# Side-chain changes in a nanobody against a clostridial DUF2262 protein

The starting design is a 119-residue nanobody modelled against a DUF2262 domain-containing protein from Clostridia. The target sequence may be a single domain of that protein.

Target: MANIIHHAKLGDLCHMKSPQSIHCWHGTITGCEQGFDIILASSNLDVADVDFIADIIQNWKYHEEKALEHIRVKLATQPELFNLSKETGKNASKLKDVPFDCPQFVFYEKQEWAIVFLENGLGVGEPFGVSVNFNGKALTGIYDLSDAEEIEDE

Starting design: QVQLQESGGGLVQAGGSLRLSCAASGTDLILDNMGWYRQAPGKQREWVAGINFFGKKKYADFVKGRFTISRDNAKNTVFLQMNSLKPEDTAVYYCNRRDLFSPGGDKPWGKGTQVTVSS

This is the structural model for those sequences.
């Protein structure tokens, strides 16, 4: 399984290749239990922006806080996207701490990336969690990673 | 396009076991989140178990302890081992995949595999 690669900027990386030729490099972030992953359809790590990745993981708490605030806004304005009532979303948006946790940082090519919150106090996104997706510093979406389209039979 | 094929269902007596399989075909990407869901007649579909691409497993409260999800990356296949089956487990079981490269996309559901547990 593991090829350990020492990267000057990213630290030690555990490299895995899937049978479908997807490559994953897993690294650690001090203070962030889930760490980070770089996932590419290429064996060439240089298709990712490694300097950008290093900057994000070094400042991971700041980026987690920004992602949580994006979730707060969505809870207040569009709670139905989480299958929550308007009242539940509004109440959750007013909590001191937005109740999403266990952040996992995921990076793709260039500056595409996401923070996946694997746990939350609202029961949304089971079993896979909620992702906040970015390109560079721009939000591109918030997704319930487990939302399966229902069969339309009324 | 990624195609998922469920198999392994059947008729079994209460207390019995079944092993469901979900095979991905072609040059598919199986590195994403994989889940098992079920739908009984007249009920909404519910998640049963999930395994994320790191291997973290989660189970719905009603099946925890009886079912085990696993993945064989060499075979591009996800399994659901179902033990101590009860009549209330009777349903069509579906697997589903969420692609981390396209997390906002929807995936069509396949035909599923019927599990029937007699008392």

Residues are numbered sequentially along each chain, without an antibody numbering scheme. All structures and effects on binding here come from computation, and none has been measured in an experiment.

The nanobody sits across target strands and neighbouring loops. In CDR1, Leu31 rests against the target's Ser18 and Ile22, and Asn33 against its Phe128. In CDR2, Phe53 and Phe54 cover the target's Cys24, Ile39, Asp37 and Gln104, while Lys56 and Lys58 pair with its Glu119. CDR3 extends from the target's Tyr108 to its backbone around Leu145, and framework Trp47 lies against the target's Glu126 and Pro127.

Each candidate is made from the working design, the best so far, and compared with it.

## G50H

What happens when CDR2's Gly50 becomes histidine? The candidate ranks worse and is set aside. Glycine only grazes the target's Pro127 and Phe128, and with histidine the complex cannot be modelled reliably. The ring may disturb a close approach, though no dependable contacts are available to show it.

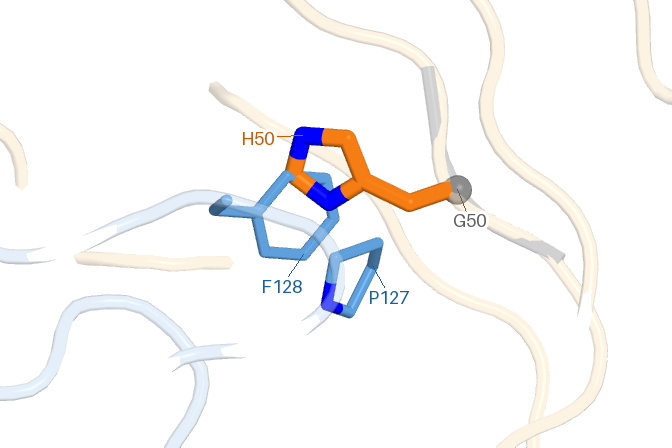
G50H laid onto the earlier design's pose, with the old residue gray, the new side chain orange and the target's Pro127 and Phe128 blue. In every panel, a dashed line is a polar contact in that particular model; only those that persist from model to model count as bonds in the text.

## F101R

How does arginine fare in place of CDR3's Phe101? Predicted binding is improved, and F101R enters the working design. Phenylalanine lies against the target's Ile39 and Tyr108. Arginine gives up Ile39 but keeps Tyr108 and forms salt bridges with the target's Glu109 and Glu112. Its long stem and charged tip seem to suit an aromatic surface bordered by acids. The binder's Leu100 and Pro103 also gain packing.

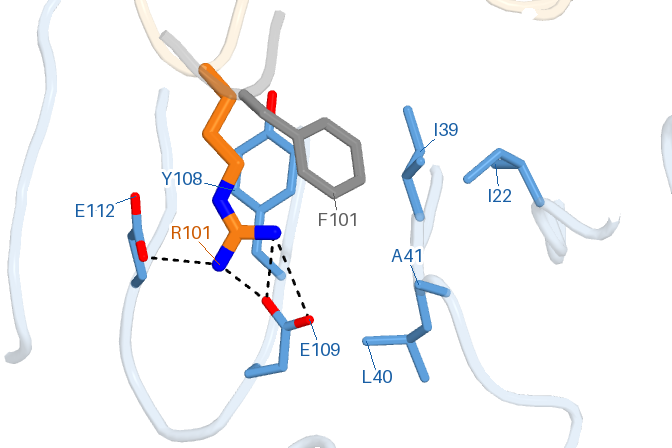
F101R with target residues including Ile39, Tyr108, Glu109 and Glu112.

## I30F

What does phenylalanine do at CDR1's Ile30? Predicted binding is essentially unchanged, so isoleucine stays. Both side chains touch the target's Ser18, and the ring also reaches its Met16. That extra hydrophobic contact apparently adds little.

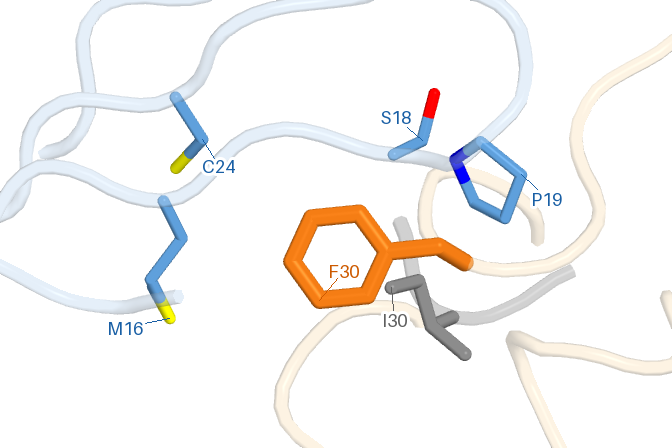
I30F with the target's Met16, Ser18, Pro19 and Cys24.

## K58R

Are lysine and arginine interchangeable at CDR2 position 58? The arginine candidate is predicted to bind worse, and Lys58 stays. Lysine bridges the target's Glu119 and Glu126, hydrogen-bonds to its Leu118 backbone and leans on its Pro127. Arginine retains only Glu126 and Pro127, and the binder's Asp28 loses hydrogen bonds elsewhere. The charge is the same, so lysine's compact tip probably fits these partners better than arginine's broad, flat one.

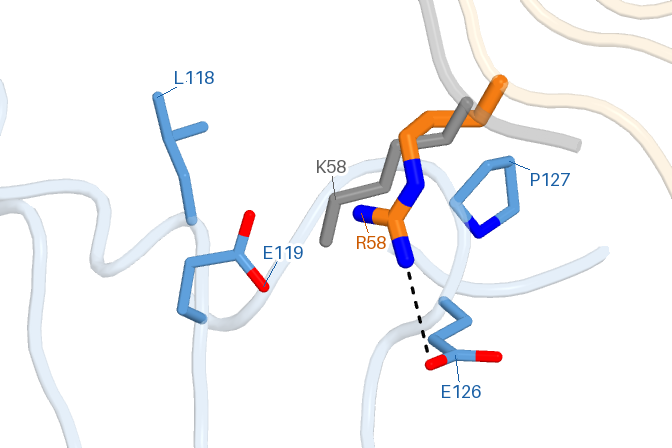
K58R with the target's Leu118, Glu119, Glu126 and Pro127.

## K56Y

What follows from replacing CDR2's Lys56 with tyrosine? The candidate ranks far better, and K56Y joins F101R in the working design. Lysine touches the target's Leu118 and forms a salt bridge with its Glu119. Tyrosine hydrogen-bonds to that glutamate instead and nestles among the target's Gln34, Cys102, Leu118 and Glu119. The binder's Lys58 also settles against Glu119. Broader packing with a polar link preserved plausibly outweighs the lost charge pair.

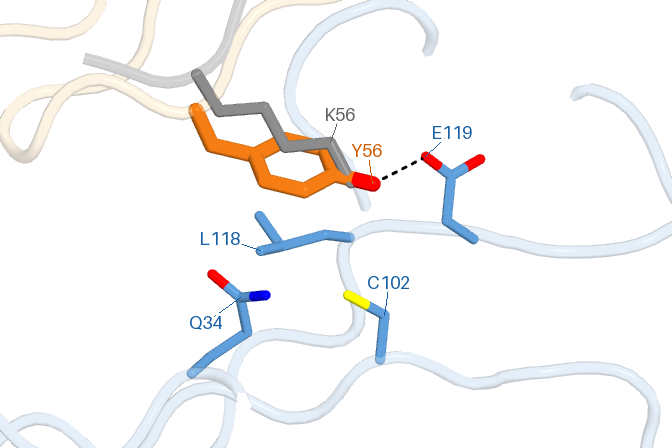
K56Y with the target's Gln34, Cys102, Leu118 and Glu119.

## D28V

How does valine compare with CDR1's Asp28? The candidate ranks about the same, and aspartate is retained. Aspartate lies along the target's Ser18, Pro19 and Gln20, hydrogen-bonding to Ser18 and the Gln20 backbone. Valine merely brushes Gln20. These bonds may be worth little because water can satisfy the same groups.

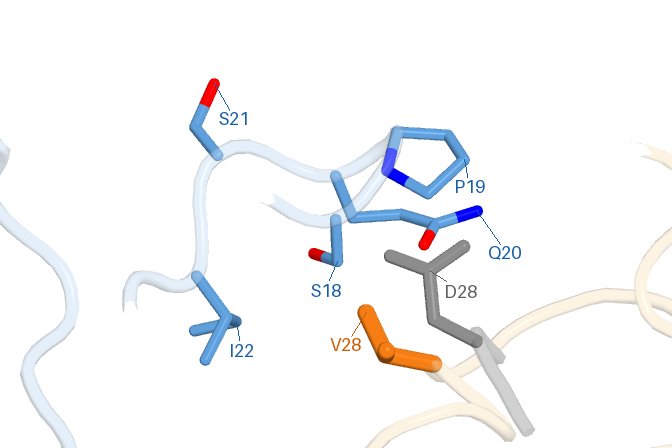
D28V with the target's stretch from Ser18 to Ile22.

## G50S

What about serine at the binder's Gly50? Predicted binding is greatly reduced, so glycine remains. Serine presses on the target's Pro127 and Phe128, which glycine hardly reaches. Elsewhere, the binder's Tyr37 gains a hydrogen bond to the target's Asp147, while the binder's Trp47 and Asp28 lose contacts. Even a small side chain may alter how the nanobody seats, although this mixed exchange does not explain the size of the drop.

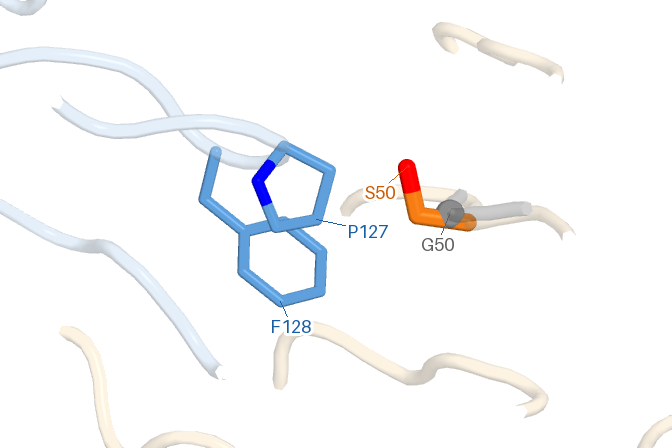
G50S with the target's Pro127 and Phe128.

## F54L

Can leucine stand in for CDR2's Phe54? This candidate is predicted to bind worse and is dropped. In the current model, the ring lies against the target's Met16, Cys24 and His26, a different placement from the start. Leucine meets only the target's Asp37, and the binder's Tyr56 loses touch with the target's Cys102. A branched side chain seems to cover this surface less well than a flat ring.

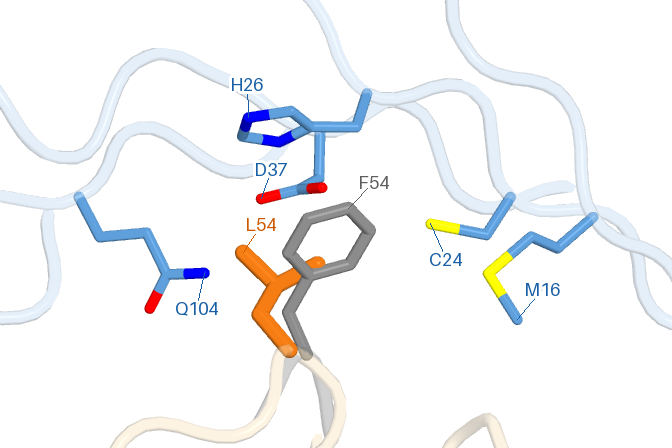
F54L with the target's Met16, Cys24, His26, Asp37 and Gln104.

## K58N

How does asparagine perform at the binder's Lys58? It ranks far worse and is not kept. Asparagine touches the target's Pro127 and hydrogen-bonds to its backbone, but the links to the target's Leu118, Glu119 and Glu126 disappear. A short, neutral side chain apparently lacks both the reach and the charge this acidic site favors.

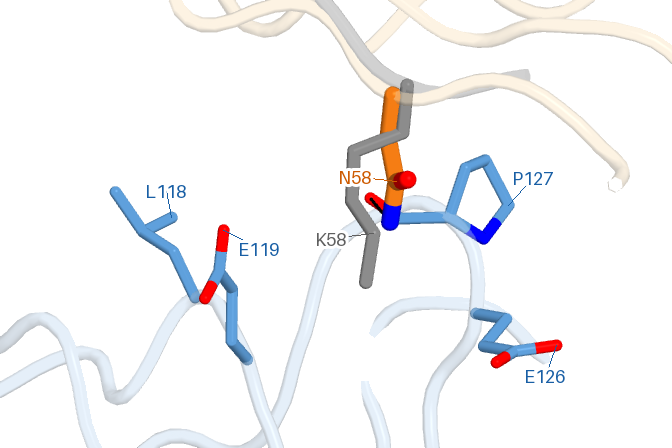
K58N with the target's Leu118, Glu119, Glu126 and Pro127.

## N52D

What is the effect of turning CDR2's Asn52 into aspartate? Predicted binding is sharply reduced, and Asn52 stays. Asparagine hydrogen-bonds to the target's Gln104, whereas the aspartate candidate has no trustworthy placement. The shapes are similar, so the likely causes are the lost hydrogen-bond donor and a new negative charge facing an acidic surface.

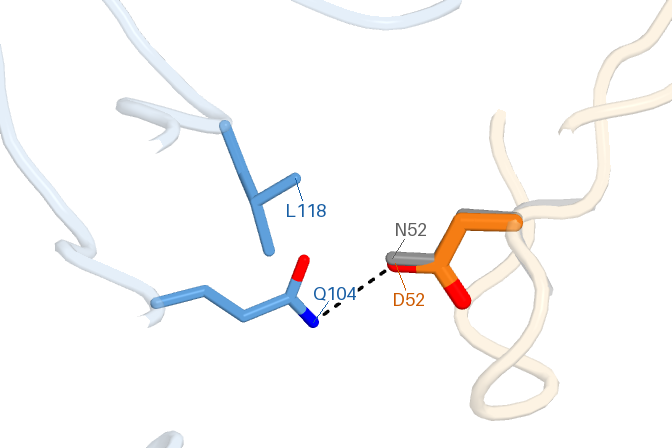
N52D with the target's Gln104 and Leu118.

## K58D

What happens when the binder's Lys58 becomes aspartate? The candidate is predicted to bind far worse and is discarded. Its position on the target is too uncertain for contacts to be read. Lysine sits between the target's Glu119 and Glu126, so a negative charge here would be expected to turn attraction into repulsion.

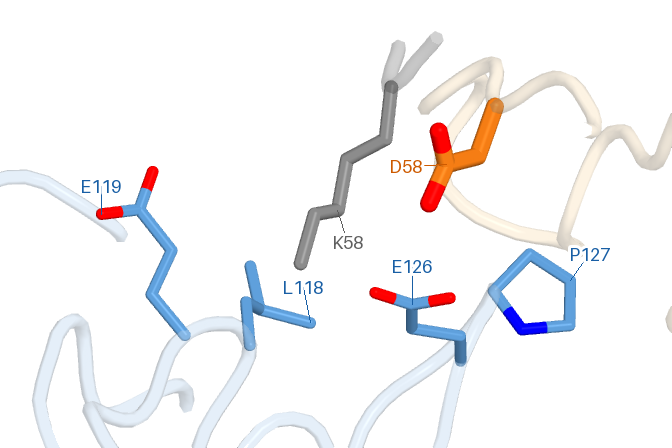
K58D with the target's Leu118, Glu119, Glu126 and Pro127.

## Y56I

How does isoleucine compare with the binder's Tyr56? It ranks far worse, leaving tyrosine in place. Isoleucine keeps the target's Leu118 but loses its Gln34, Cys102 and Glu119, including the hydrogen bond. The nanobody also shifts, rearranging contacts as far away as CDR1. Hydrophobicity alone seems insufficient here without tyrosine's reach and hydroxyl.

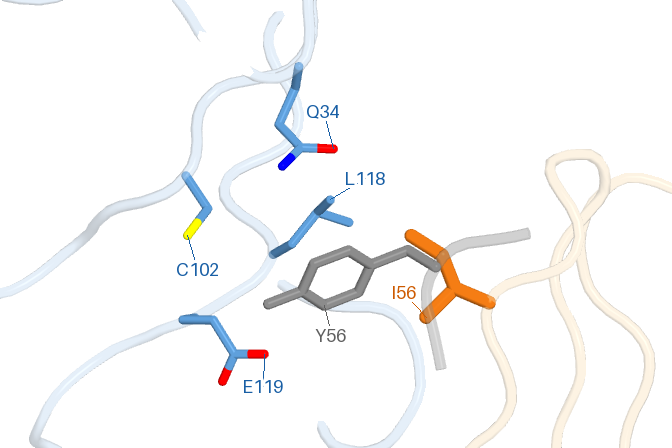
Y56I with the target's Gln34, Cys102, Leu118 and Glu119.

## G50M

What does methionine do at the binder's Gly50? Predicted binding is reduced, and glycine is kept. Methionine rests against the target's Pro127 and Phe128, and the binder's Lys58 and Arg98 gain hydrogen bonds to the target backbone. These gains do not explain the result. Histidine, serine and methionine all rank below glycine, with the smallest faring worst, so bulk alone is no answer either. Glycine's backbone freedom may matter.

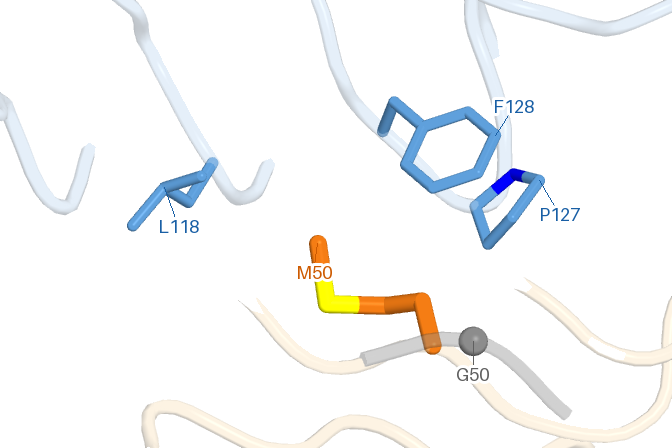
G50M with the target's Leu118, Pro127 and Phe128.

## G35F

What comes of placing phenylalanine at CDR1's Gly35? The candidate is predicted to bind far worse and is not carried forward. Glycine makes only glancing contact with the target's Phe128, and the new complex cannot be placed with confidence. A large ring may crowd that target residue or the nanobody's own neighbouring side chains.

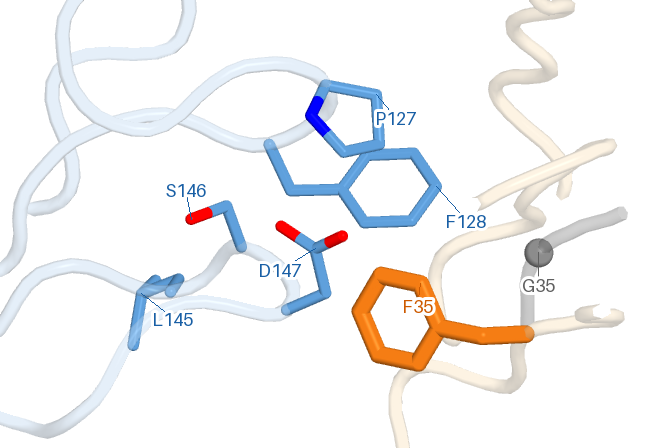
G35F with the target's Pro127, Phe128, Leu145, Ser146 and Asp147.

## S102F

How does the design respond when CDR3's Ser102 becomes phenylalanine? It ranks better, and S102F joins F101R and K56Y in the working design. Neither side chain touches the target consistently. Elsewhere, the binder's Leu31 gains the target's Ile39 and the binder's Lys107 gains the target's Ala148, while the binder's Asp28 leaves the target's Pro19. The effect is probably indirect, perhaps through the shape of CDR3.

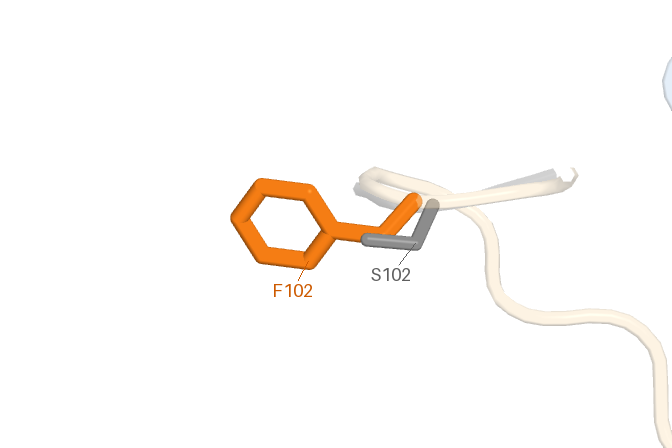
S102F, with no target residue close enough to be drawn.

## F54N

What about asparagine at the binder's Phe54? Predicted binding is reduced, so phenylalanine stays. The ring, now against the target's Asp37 and Gln104, gives way to a hydrogen bond with Asp37. The binder's Leu100 gains contacts, but its Leu31 loses the target's Ile39 and its Arg101 loses the target's Glu112. As with leucine, a smaller side chain seems unable to replace the ring's coverage.

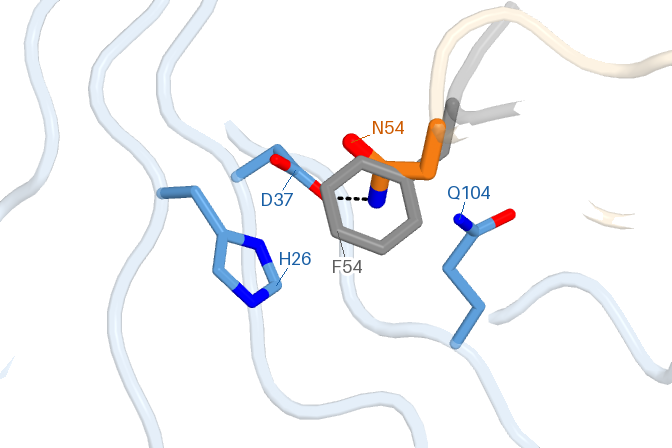
F54N with the target's His26, Asp37 and Gln104.

## L100I

Does it matter whether CDR3 position 100 is leucine or isoleucine? With isoleucine the candidate ranks worse, and Leu100 remains. Leucine lightly touches the target's Ile39, Tyr108 and Leu145, while isoleucine skims only Tyr108. The binder's Arg101 also loses its salt bridge to the target's Glu112. Branching nearer the backbone may nudge the loop and misalign that arginine.

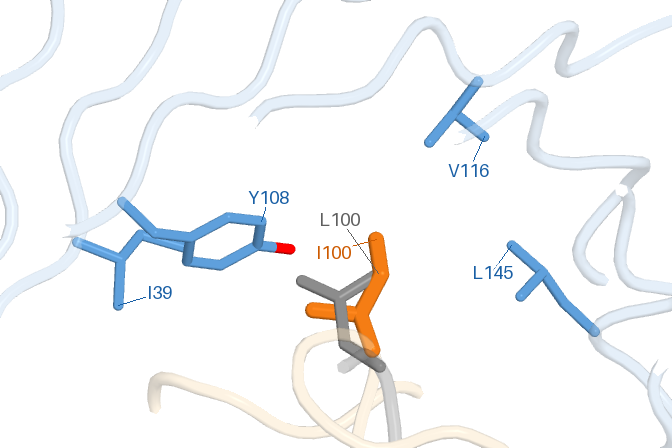
L100I with the target's Ile39, Tyr108, Val116 and Leu145.

## F53Y

What does adding a hydroxyl to CDR2's Phe53 do? The candidate is predicted to bind worse, and phenylalanine is retained. Both rings contact the target's Asp37 and Ile39. Tyrosine adds hydrogen bonds to the target's Asp37 and Gln104 but leaves its Cys24, and the binder's Leu31 and Arg98 lose some packing. The new bonds may not repay the cost of removing water from the hydroxyl and disturbing the fit.

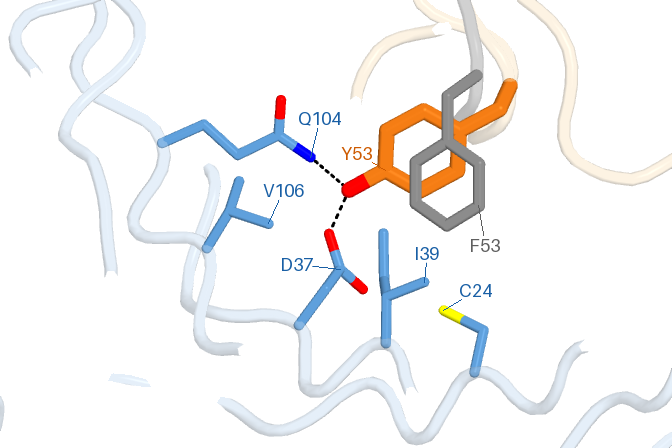
F53Y with the target's Cys24, Asp37, Ile39, Gln104 and Val106.

## The resulting design

The best design overall carries K56Y/F101R/S102F. It ranks far better than the start, and its interface is modelled with confidence.

Final design: QVQLQESGGGLVQAGGSLRLSCAASGTDLILDNMGWYRQAPGKQREWVAGINFFGYKKYADFVKGRFTISRDNAKNTVFLQMNSLKPEDTAVYYCNRRDLRFPGGDKPWGKGTQVTVSS

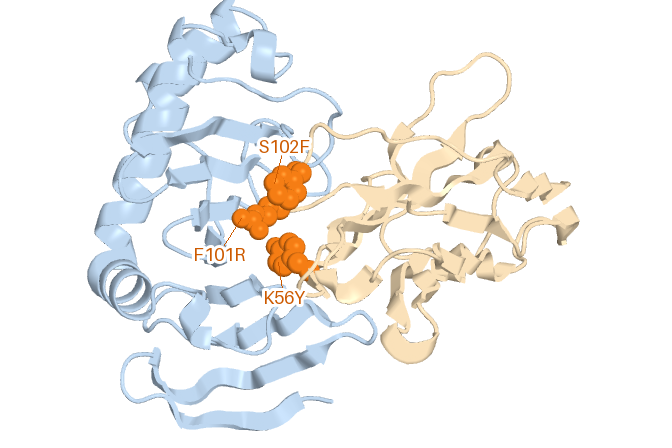
The whole final complex, with the target pale blue, the binder pale orange and the side chains that differ from the start as orange spheres.

## What this target wants from a binder

The predictions favor aromatic coverage combined with precisely placed positive charge. In the binder's CDR2, they favor phenylalanine at 53 and 54 over the target's strands, and tyrosine at 56 to pack near the target's Leu118 and hydrogen-bond to its Glu119. Binder position 58 does best with lysine between the target's Glu119 and Glu126, and position 52 prefers asparagine to aspartate.

In CDR3, the predictions favor Arg101, which spans the target's Tyr108, Glu109 and Glu112. The binder's flanking Leu100 and Phe102 appear to help mostly indirectly. Binder positions 28 and 30 tolerate the changes tried but gain nothing from them.

The predictions argue against adding side chains at the binder's Gly35 and Gly50, placing acids at 52 or 58, and shrinking the rings at 54 or 56. They also call for care with conservative changes, since K58R, L100I and F53Y each reduce predicted binding.